Fitting a nanobody to a SnoaL-like protein

The target is a SnoaL-like domain-containing protein from Actinomycetes, and the sequence used here may be just one domain of it. The site is a largely hydrophobic surface formed by helices, strands and the loops between them.

Target sequence: MTDIHAQDLAARYIALWIEPDVESRRRAIQELWVEGGTHILQPPQEIREIAAGLGFDSTTLQAHGHDELDVRVTRSYERFVAPGQFTFRARGNAVRLHDIVKFDWEMVPVGGGEAVGSGLEVLVLDENGRITADYMFPGI

Starting nanobody: DVQLVESGGGLVQPGGSLRLSCAASESNVSFSAMAWYRQGPGEQRELVAVINLYLPPLYADSVKGRFTISRDNAKNMVYLLMSNLRPEDTAVYYCNRRKGEPWGQGTQVTVSS

In silico complex, binder last:
């Protein structure tokens, strides 16, 4: 497997998060993740520190299975992309090591300009190249 | 710089409700964590509630189940709905972006019979 295949996966992954059509998002989720696949988000350090100071034991946001993934992606789309000012893109640095693909992504203005947000994505794949677990690290 | 203006405070009886408002001067506050703090007489300012992009809203134990933080991005507003108010909720309430921004004047909430 070459980095071109990892870069193709990163592009397909990001395409999901910017897809305006509800049915197309559902199909992409089913094609990308196994049935019990997960998406786990670690908040930036500042948010984790606030949560700890308020007595929370866990500071991750998790989606388990296609229905919960659909909710997560839809909420992200509606908040960040649907207003029309921003979009997401992969940075073109996807690499694969064994069953793991990692890459950076950016939130950028639609008309161009510097990224206003970024993060690291780590995808764990099964033998068929579908995501079993997805770890998102915003603020990287 | 973002300017934040608090309003909606007042005098209320125990068990009553108030809705505080925080008007923001910049439209991009929707991407920031926004927080309500309060400072009672002779006390240090304490965090009450946080609305953020990553986790469900976070609350101090003293207000859980009674206070609700929310956001209206179209109006650049953050709200704190306070229910079942108690005398110990008496304080000046402030909103802030958690980046060391200057504090506003706040809005006074007084819970007294």
């Amino acid at each position: 497997m070459t980095d071109i295949h990892a870069q193709d996966l990163a592009a397909r992954y990001i395409a999901l998060w910017i897809e305006p059509d509800v049915e197309s998002r559902r199909r992409a989720i089913q094609e990308l993740w196994v049935e019990g696949g997960t998406h786990i988000l670690q908040p930036p350090q500042e948010i984790r520190e606030i949560a700890a100071g308020l007595g929370f034991d866990s500071t991750t946001l998790q989606a388990h299975g296609h229905d919960e993934l659909d909710v997560r992606v839809t909420r992200s789309y509606e908040r960040f992309v649907a207003p029309g000012q921003f979009t997401f893109r992969a940075r073109g640095n996807a690499v694969r090591l064994h069953d793991i693909v990692k890459f950076d992504w950016e939130m950028v203005p639609v008309g161009g300009g510097e990224a206003v947000g970024s993060g690291l994505e780590v995808l764990v794949l099964d033998e068929n190249g579908r995501i079993t677990a997805d770890y998102m690290f915003p603020g990287i | 710089d973002v300017q934040l203006v608090e309003s909606g405070g007042g005098l209320v009886q125990p068990g009553g409700s108030l809705r505080l408002s925080c008007a923001a001067s910049e439209s991009n506050v929707s991407f920031s964590a926004m927080a309500w703090y309060r400072q009672g007489p002779g006390e240090q300012r304490e965090l009450v509630a946080v609305i953020n992009l990553y986790l469900p809203p976070l609350y101090a134990d003293s207000v859980k189940g009674r206070f609700t933080i929310s956001r209206d991005n179209a109006k650049n507003m953050v709200y704190l709905l306070m229910s079942n108010l108690r005398p110990e909720d008496t304080a000046v309430y402030y909103c802030n972006r958690r980046k060391g921004e200057p504090w506003g004047q706040g809005t006074q909430v007084t819970v007294s019979s």

Residues are numbered sequentially along each chain, not by an antibody scheme. All structures and binding effects here are computed, and none has been measured. Each variant is built on the best design so far, the current lead, and compared with it.

The first variant pairs L55Q in CDR2 with R98K in CDR3. L55 rests against the target's P43, I47 and T59, and R98 against its I50. Together they are predicted to impair binding severely, and no reliable pose emerges. A polar amide may suit that hydrophobic spot poorly, though the lysine could also contribute.

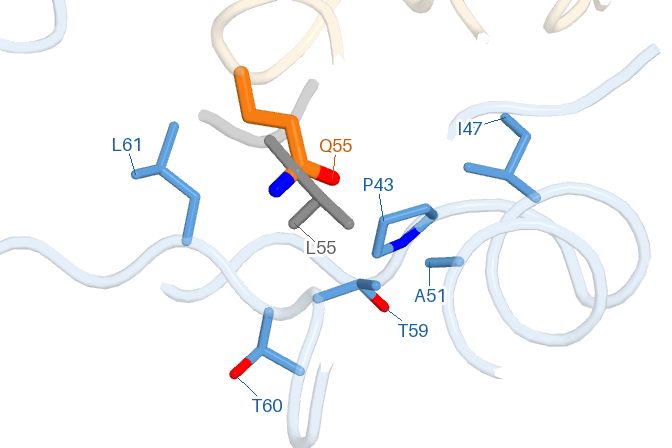
L55Q near the target's P43, I47 and T59, with the old side chain in gray, the new one in orange and target residues in blue. Each close-up shows one of several predicted models, with close polar atoms joined by dashes; the text follows the consensus of the predictions, so the two can differ.

Next come P56L, at a CDR2 proline with no consistent target contact, and R98W, at the arginine touching the target's I50. This variant is predicted to bind far worse. Its placement is uncertain, so contacts offer no explanation. The loop may need its rigid proline, or tryptophan may be too bulky.

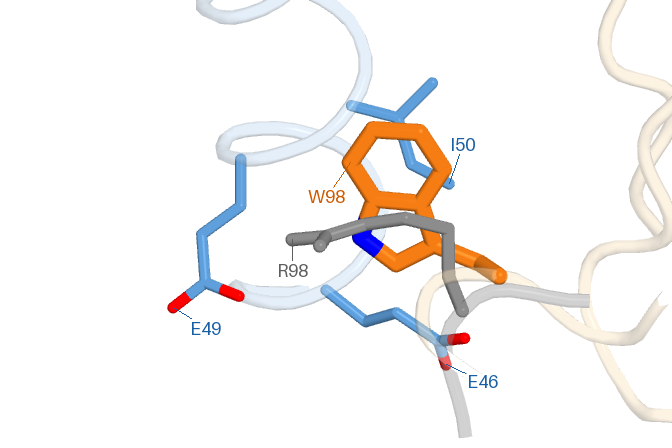
R98W near the target's E46, E49 and I50.

L53V shortens a CDR2 leucine lying against the target's R79 and F80, while R98L replaces the arginine on its I50. Predicted binding is about the same. V53 keeps the F80 contact and makes a backbone hydrogen bond with R79, and L98 touches the target's E46 and I50. Neither original side chain seems essential, and the starting design remains the lead.

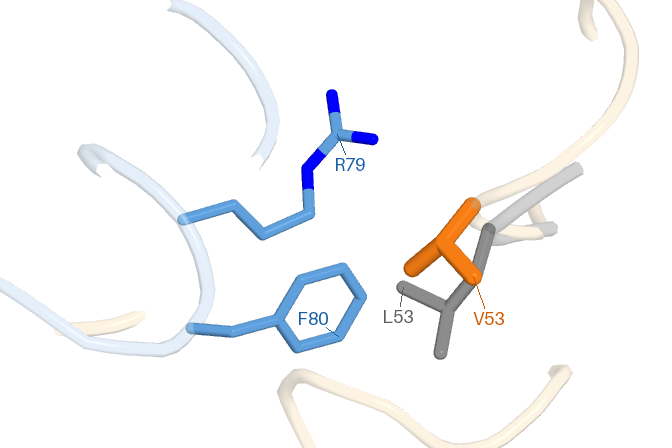
L53V beside the target's R79 and F80.

F31Y adds a hydroxyl to the CDR1 ring that meets the target's F80, F86 and M107. It comes with L58F, enlarging a CDR2 leucine that touches the target's A51 and F56. The pair is predicted to diminish binding and yields no dependable pose. Either a buried hydroxyl or a crowded ring could be responsible.

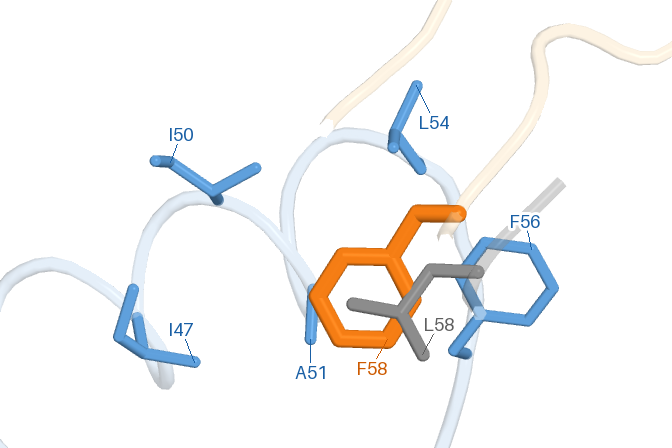
L58F among the target's I50, A51, L54 and F56.

Y54M alone replaces the CDR2 tyrosine nestled among the target's L41, P43, P44, I47 and P138. It is predicted to impair binding, leaving the pose unresolved. Aromatic rings stack well against prolines, and a flexible methionine probably cannot offer the same broad, flat surface.

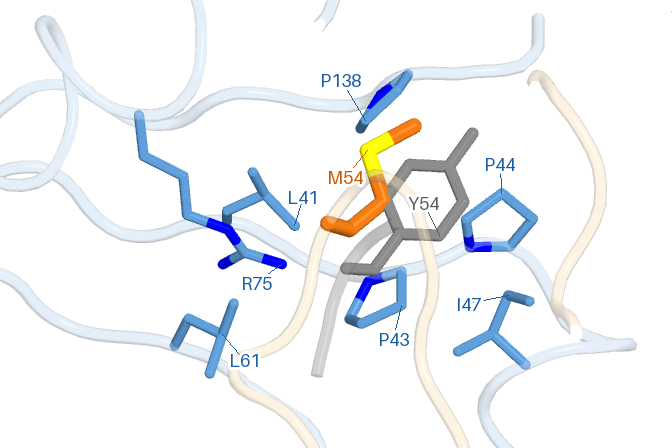
Y54M among the target's L41, P43, P44, I47 and P138.

L53F puts a ring in place of the leucine on the target's R79 and F80. Binding is predicted to be essentially unchanged, so the lead stays. F53 touches only F80. With valine also tolerated, this position seems fairly indifferent to size.

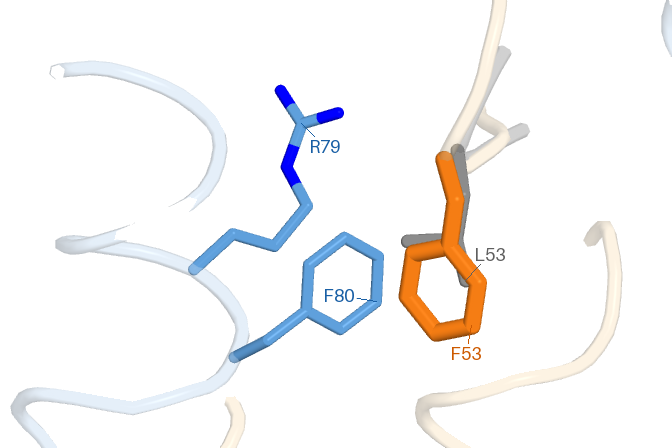
L53F beside the target's R79 and F80.

L55F makes the same replacement at the leucine contacting the target's P43, I47 and T59. This variant is predicted to bind worse and has no trustworthy pose. Phenylalanine is still hydrophobic, so its bulk or shape is the likely difficulty.

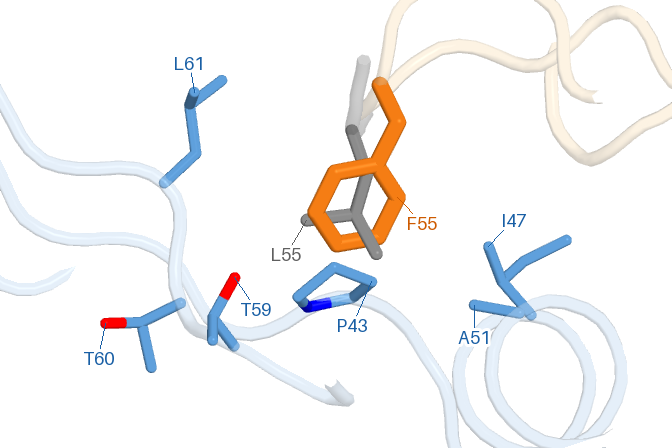
L55F near the target's P43, I47 and T59.

F31L removes the ring on the target's F80, F86 and M107, and P57L replaces a CDR2 proline that has no lasting target contact. The combination is predicted to diminish binding sharply. With no clear pose, lost CDR1 packing cannot be told apart from a loosened CDR2.

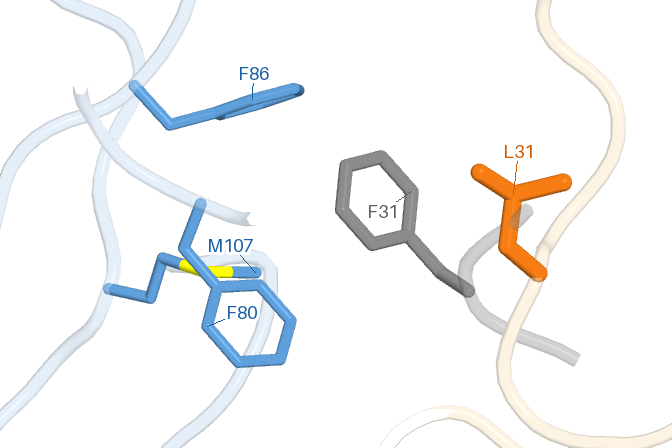
F31L near the target's F80, F86 and M107, with the variant laid onto the earlier design's pose.

Y54N and L58M both alter CDR2, where the tyrosine touches the target's L41, I47 and three prolines, and the leucine touches its A51 and F56. They are predicted to impair binding greatly, and the pose is again uncertain. A small, polar asparagine probably fills the tyrosine's place poorly, although M58 may share the blame.

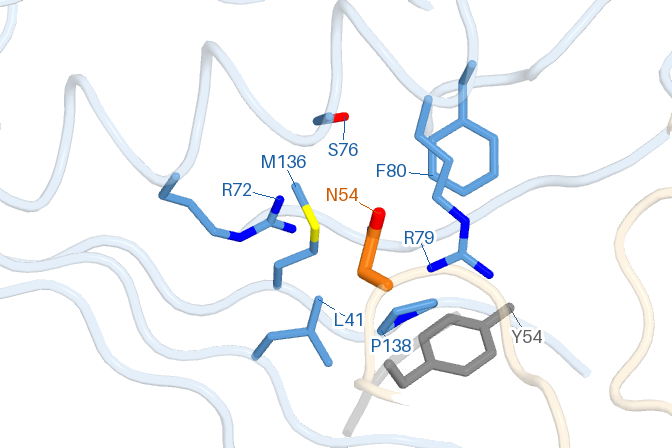
Y54N with the target's L41, R79, F80 and P138.

Y59W enlarges a CDR2 tyrosine that only grazes the target's L54 and F56. It is predicted to improve binding and becomes the current lead. W59 sits against F56, while the nanobody's V50 loses touch with the target's I50. The larger indole likely turns a glancing contact into useful aromatic packing.

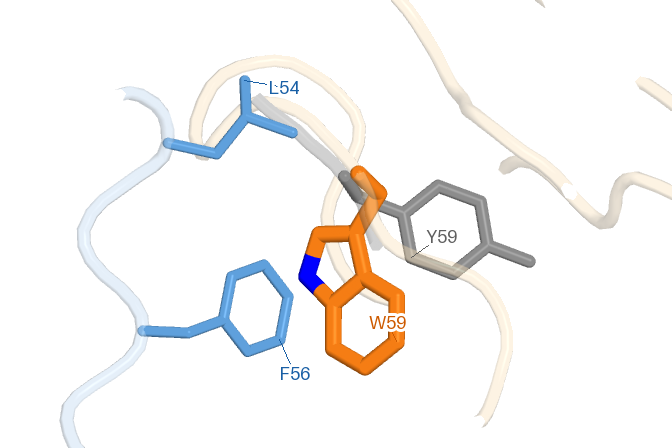
Y59W beside the target's L54 and F56.

In CDR2, N52H replaces an asparagine touching the target's I47, and Y54A strips the ring from among its prolines. This variant is predicted to bind worse. The pose shifts, and H52 touches the target's P44 and I47, with backbone-involving hydrogen bonds to its R79 and G139. A54 retains only P43 and P138, and W59 leaves the target's F56. The new bonds apparently do not repay the lost packing.

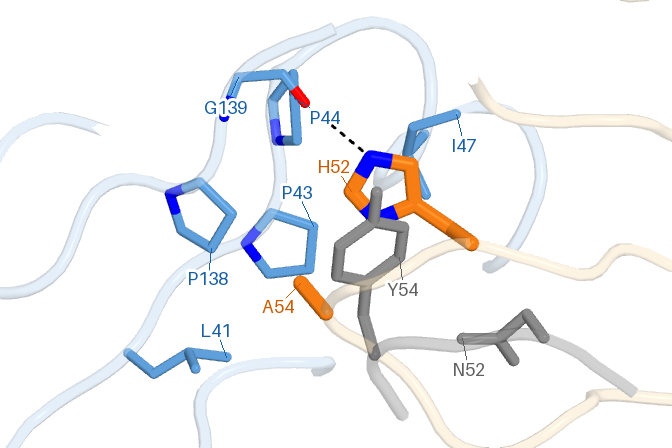
Y54A and N52H near the target's P43, P44, I47, P138 and G139.

A33V enlarges a CDR1 alanine that just brushes the target's I47, and L53P replaces the leucine that, in this lead, touches only the target's F80. The pair is predicted to boost binding, and both are carried forward. V33 now packs against I47 and P53 keeps F80, though Y54 loses the target's L41. Valine may fill a gap and proline may steady the loop, but their effects are not separated.

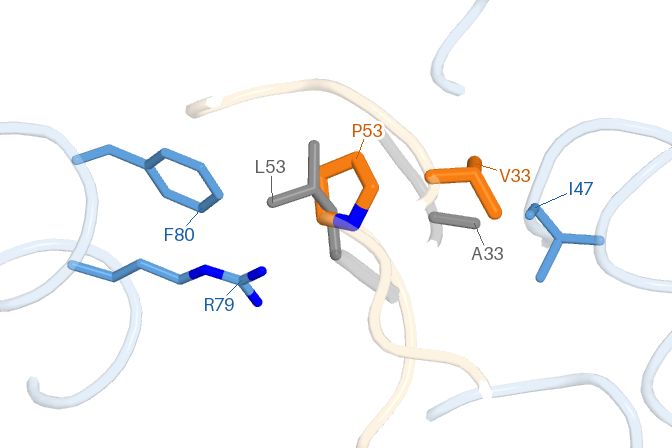
L53P and A33V with the target's I47, R79 and F80.

P53F and P56K replace two CDR2 prolines, one on the target's F80 and the other scarcely reaching its L61. The variant is predicted to bind much worse. F53 touches R79 and F80, K56 finds no regular partner, and L55 loses the target's L61. Phenylalanine was tolerated at 53 earlier, so the likelier cause is K56, or the loss of two backbone restraints at once.

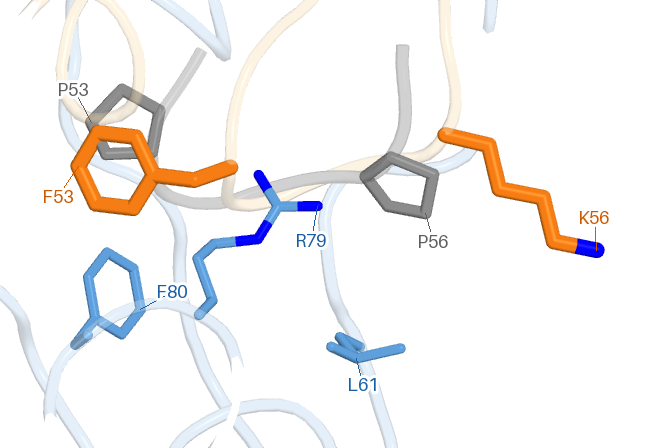
P53F and P56K with the target's L61, R79 and F80.

S30I replaces a CDR1 serine with no stable target contact, and L55I reshapes the leucine now touching the target's P43, I47, T60 and L61. Together they are predicted to improve binding, giving a new lead. I30 reaches the target's F86, and I55 settles on its P43, I47 and T59. An added hydrophobic contact and a better-fitting branch are both plausible contributors.

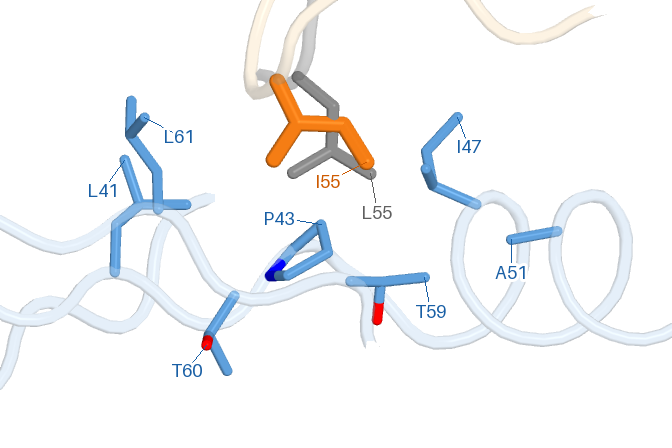
L55I among the target's P43, I47, T59, T60 and L61.

F31L returns, this time with its CDR1 neighbor S32Y. F31 here contacts the target's F86, M107 and V116, while S32 has no steady partner. This variant is predicted to bind better and takes over as lead. L31 keeps F86 and V116, and Y32 makes no consistent contact. Elsewhere, N28 reaches the target's F86, I30 its F80, and the framework's N73 hydrogen-bonds to its Q85, which suggests that CDR1 has resettled. The earlier loss with F31L may therefore reflect P57L or the different surroundings.

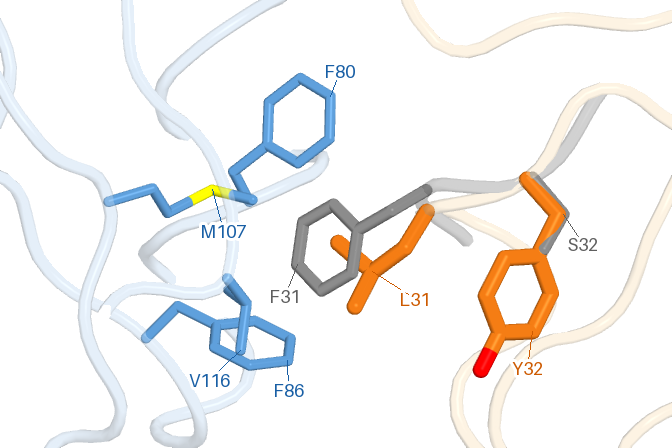
F31L and S32Y near the target's F80, F86, M107 and V116.

I55L and W59Y restore two starting CDR2 residues, replacing the isoleucine on the target's P43, I47 and T59 and the tryptophan on its F56. They are predicted to diminish binding drastically. L55 trades T59 for T60 and L61, Y59 only skims the target's L54 and F56, and L31 loses its F86 contact. Giving up tryptophan probably explains some of the drop, since it helped on its own.

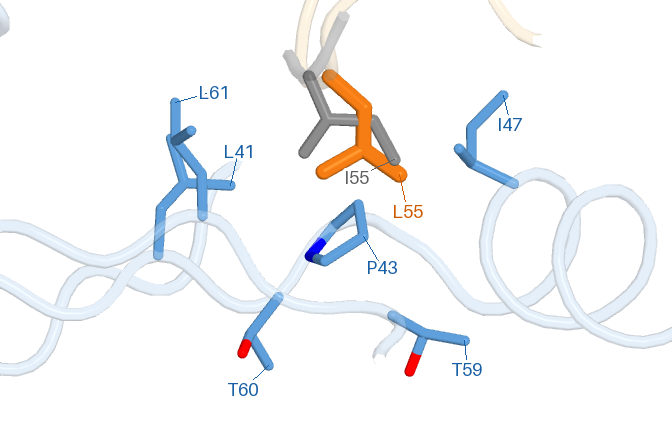
I55L among the target's P43, I47, T59, T60 and L61.

N28L replaces the CDR1 asparagine on the target's F86, alongside I55L at the isoleucine on its P43, I47 and T59. The pair is predicted to impair binding. L55 adds contacts with the target's T60 and L61, but L28 holds no steady contact, L31 comes off the target's F86, and the N73 hydrogen bond disappears. Both variants restoring L55 fare worse, which hints that isoleucine fits better, though neither isolates it.

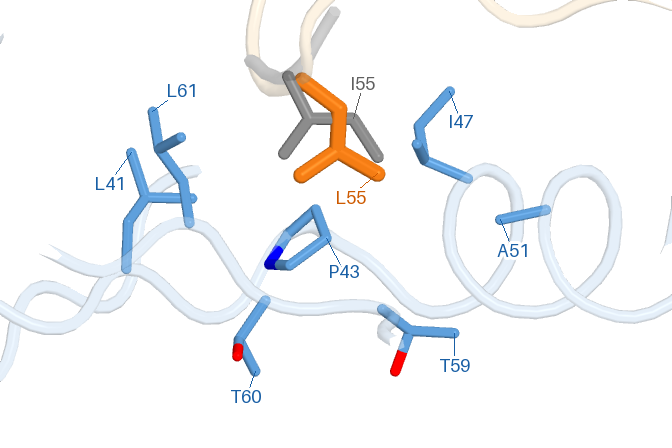
I55L with the target's L41, P43, I47, T59, T60 and L61.

The best design overall carries S30I, F31L, S32Y, A33V, L53P, L55I and Y59W. It is predicted to bind far better than the start, with a confidently modelled interface.

Final nanobody: DVQLVESGGGLVQPGGSLRLSCAASESNVILYVMAWYRQGPGEQRELVAVINPYIPPLWADSVKGRFTISRDNAKNMVYLLMSNLRPEDTAVYYCNRRKGEPWGQGTQVTVSS

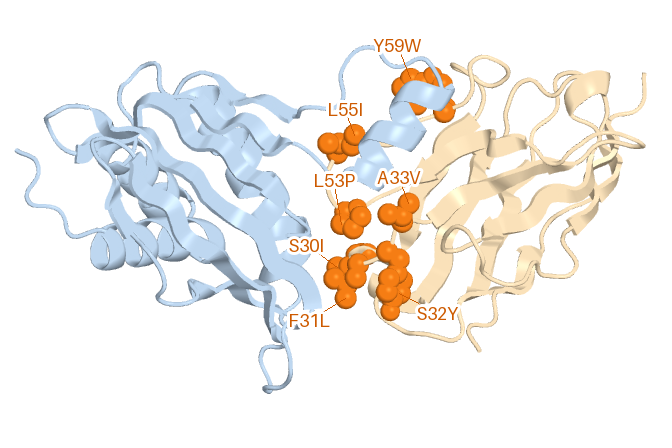
The whole final complex, with the target in pale blue, the nanobody in pale orange and side chains that differ from the start as orange spheres.

For this target, the predictions favor well-fitted hydrophobic packing, led by CDR2. They favor tyrosine at nanobody position 54 against the target's P43, P44 and P138, a branched aliphatic residue at 55, probably isoleucine, and tryptophan at 59 against the target's F56. Around these, the nanobody's V33 and N52 meet the target's I47, its L58 meets A51 and F56, and its L47 and V50 cover the target's L54 and I50. In CDR1, the favored combination puts N28, I30 and L31 on the target's F80, F86 and V116 patch, with Y32 alongside and N73 bonding to the target's Q85. Nanobody positions 53 and 98 appear more forgiving.

The predictions argue against removing the nanobody's ring at 54 or placing one at 55. Variants with glutamine at 55, or with L58, P56 or P57 replaced, also fare poorly, although each carries a second replacement. The nanobody's R71 remains close to the target's R79, a possible charge repulsion that no variant tests.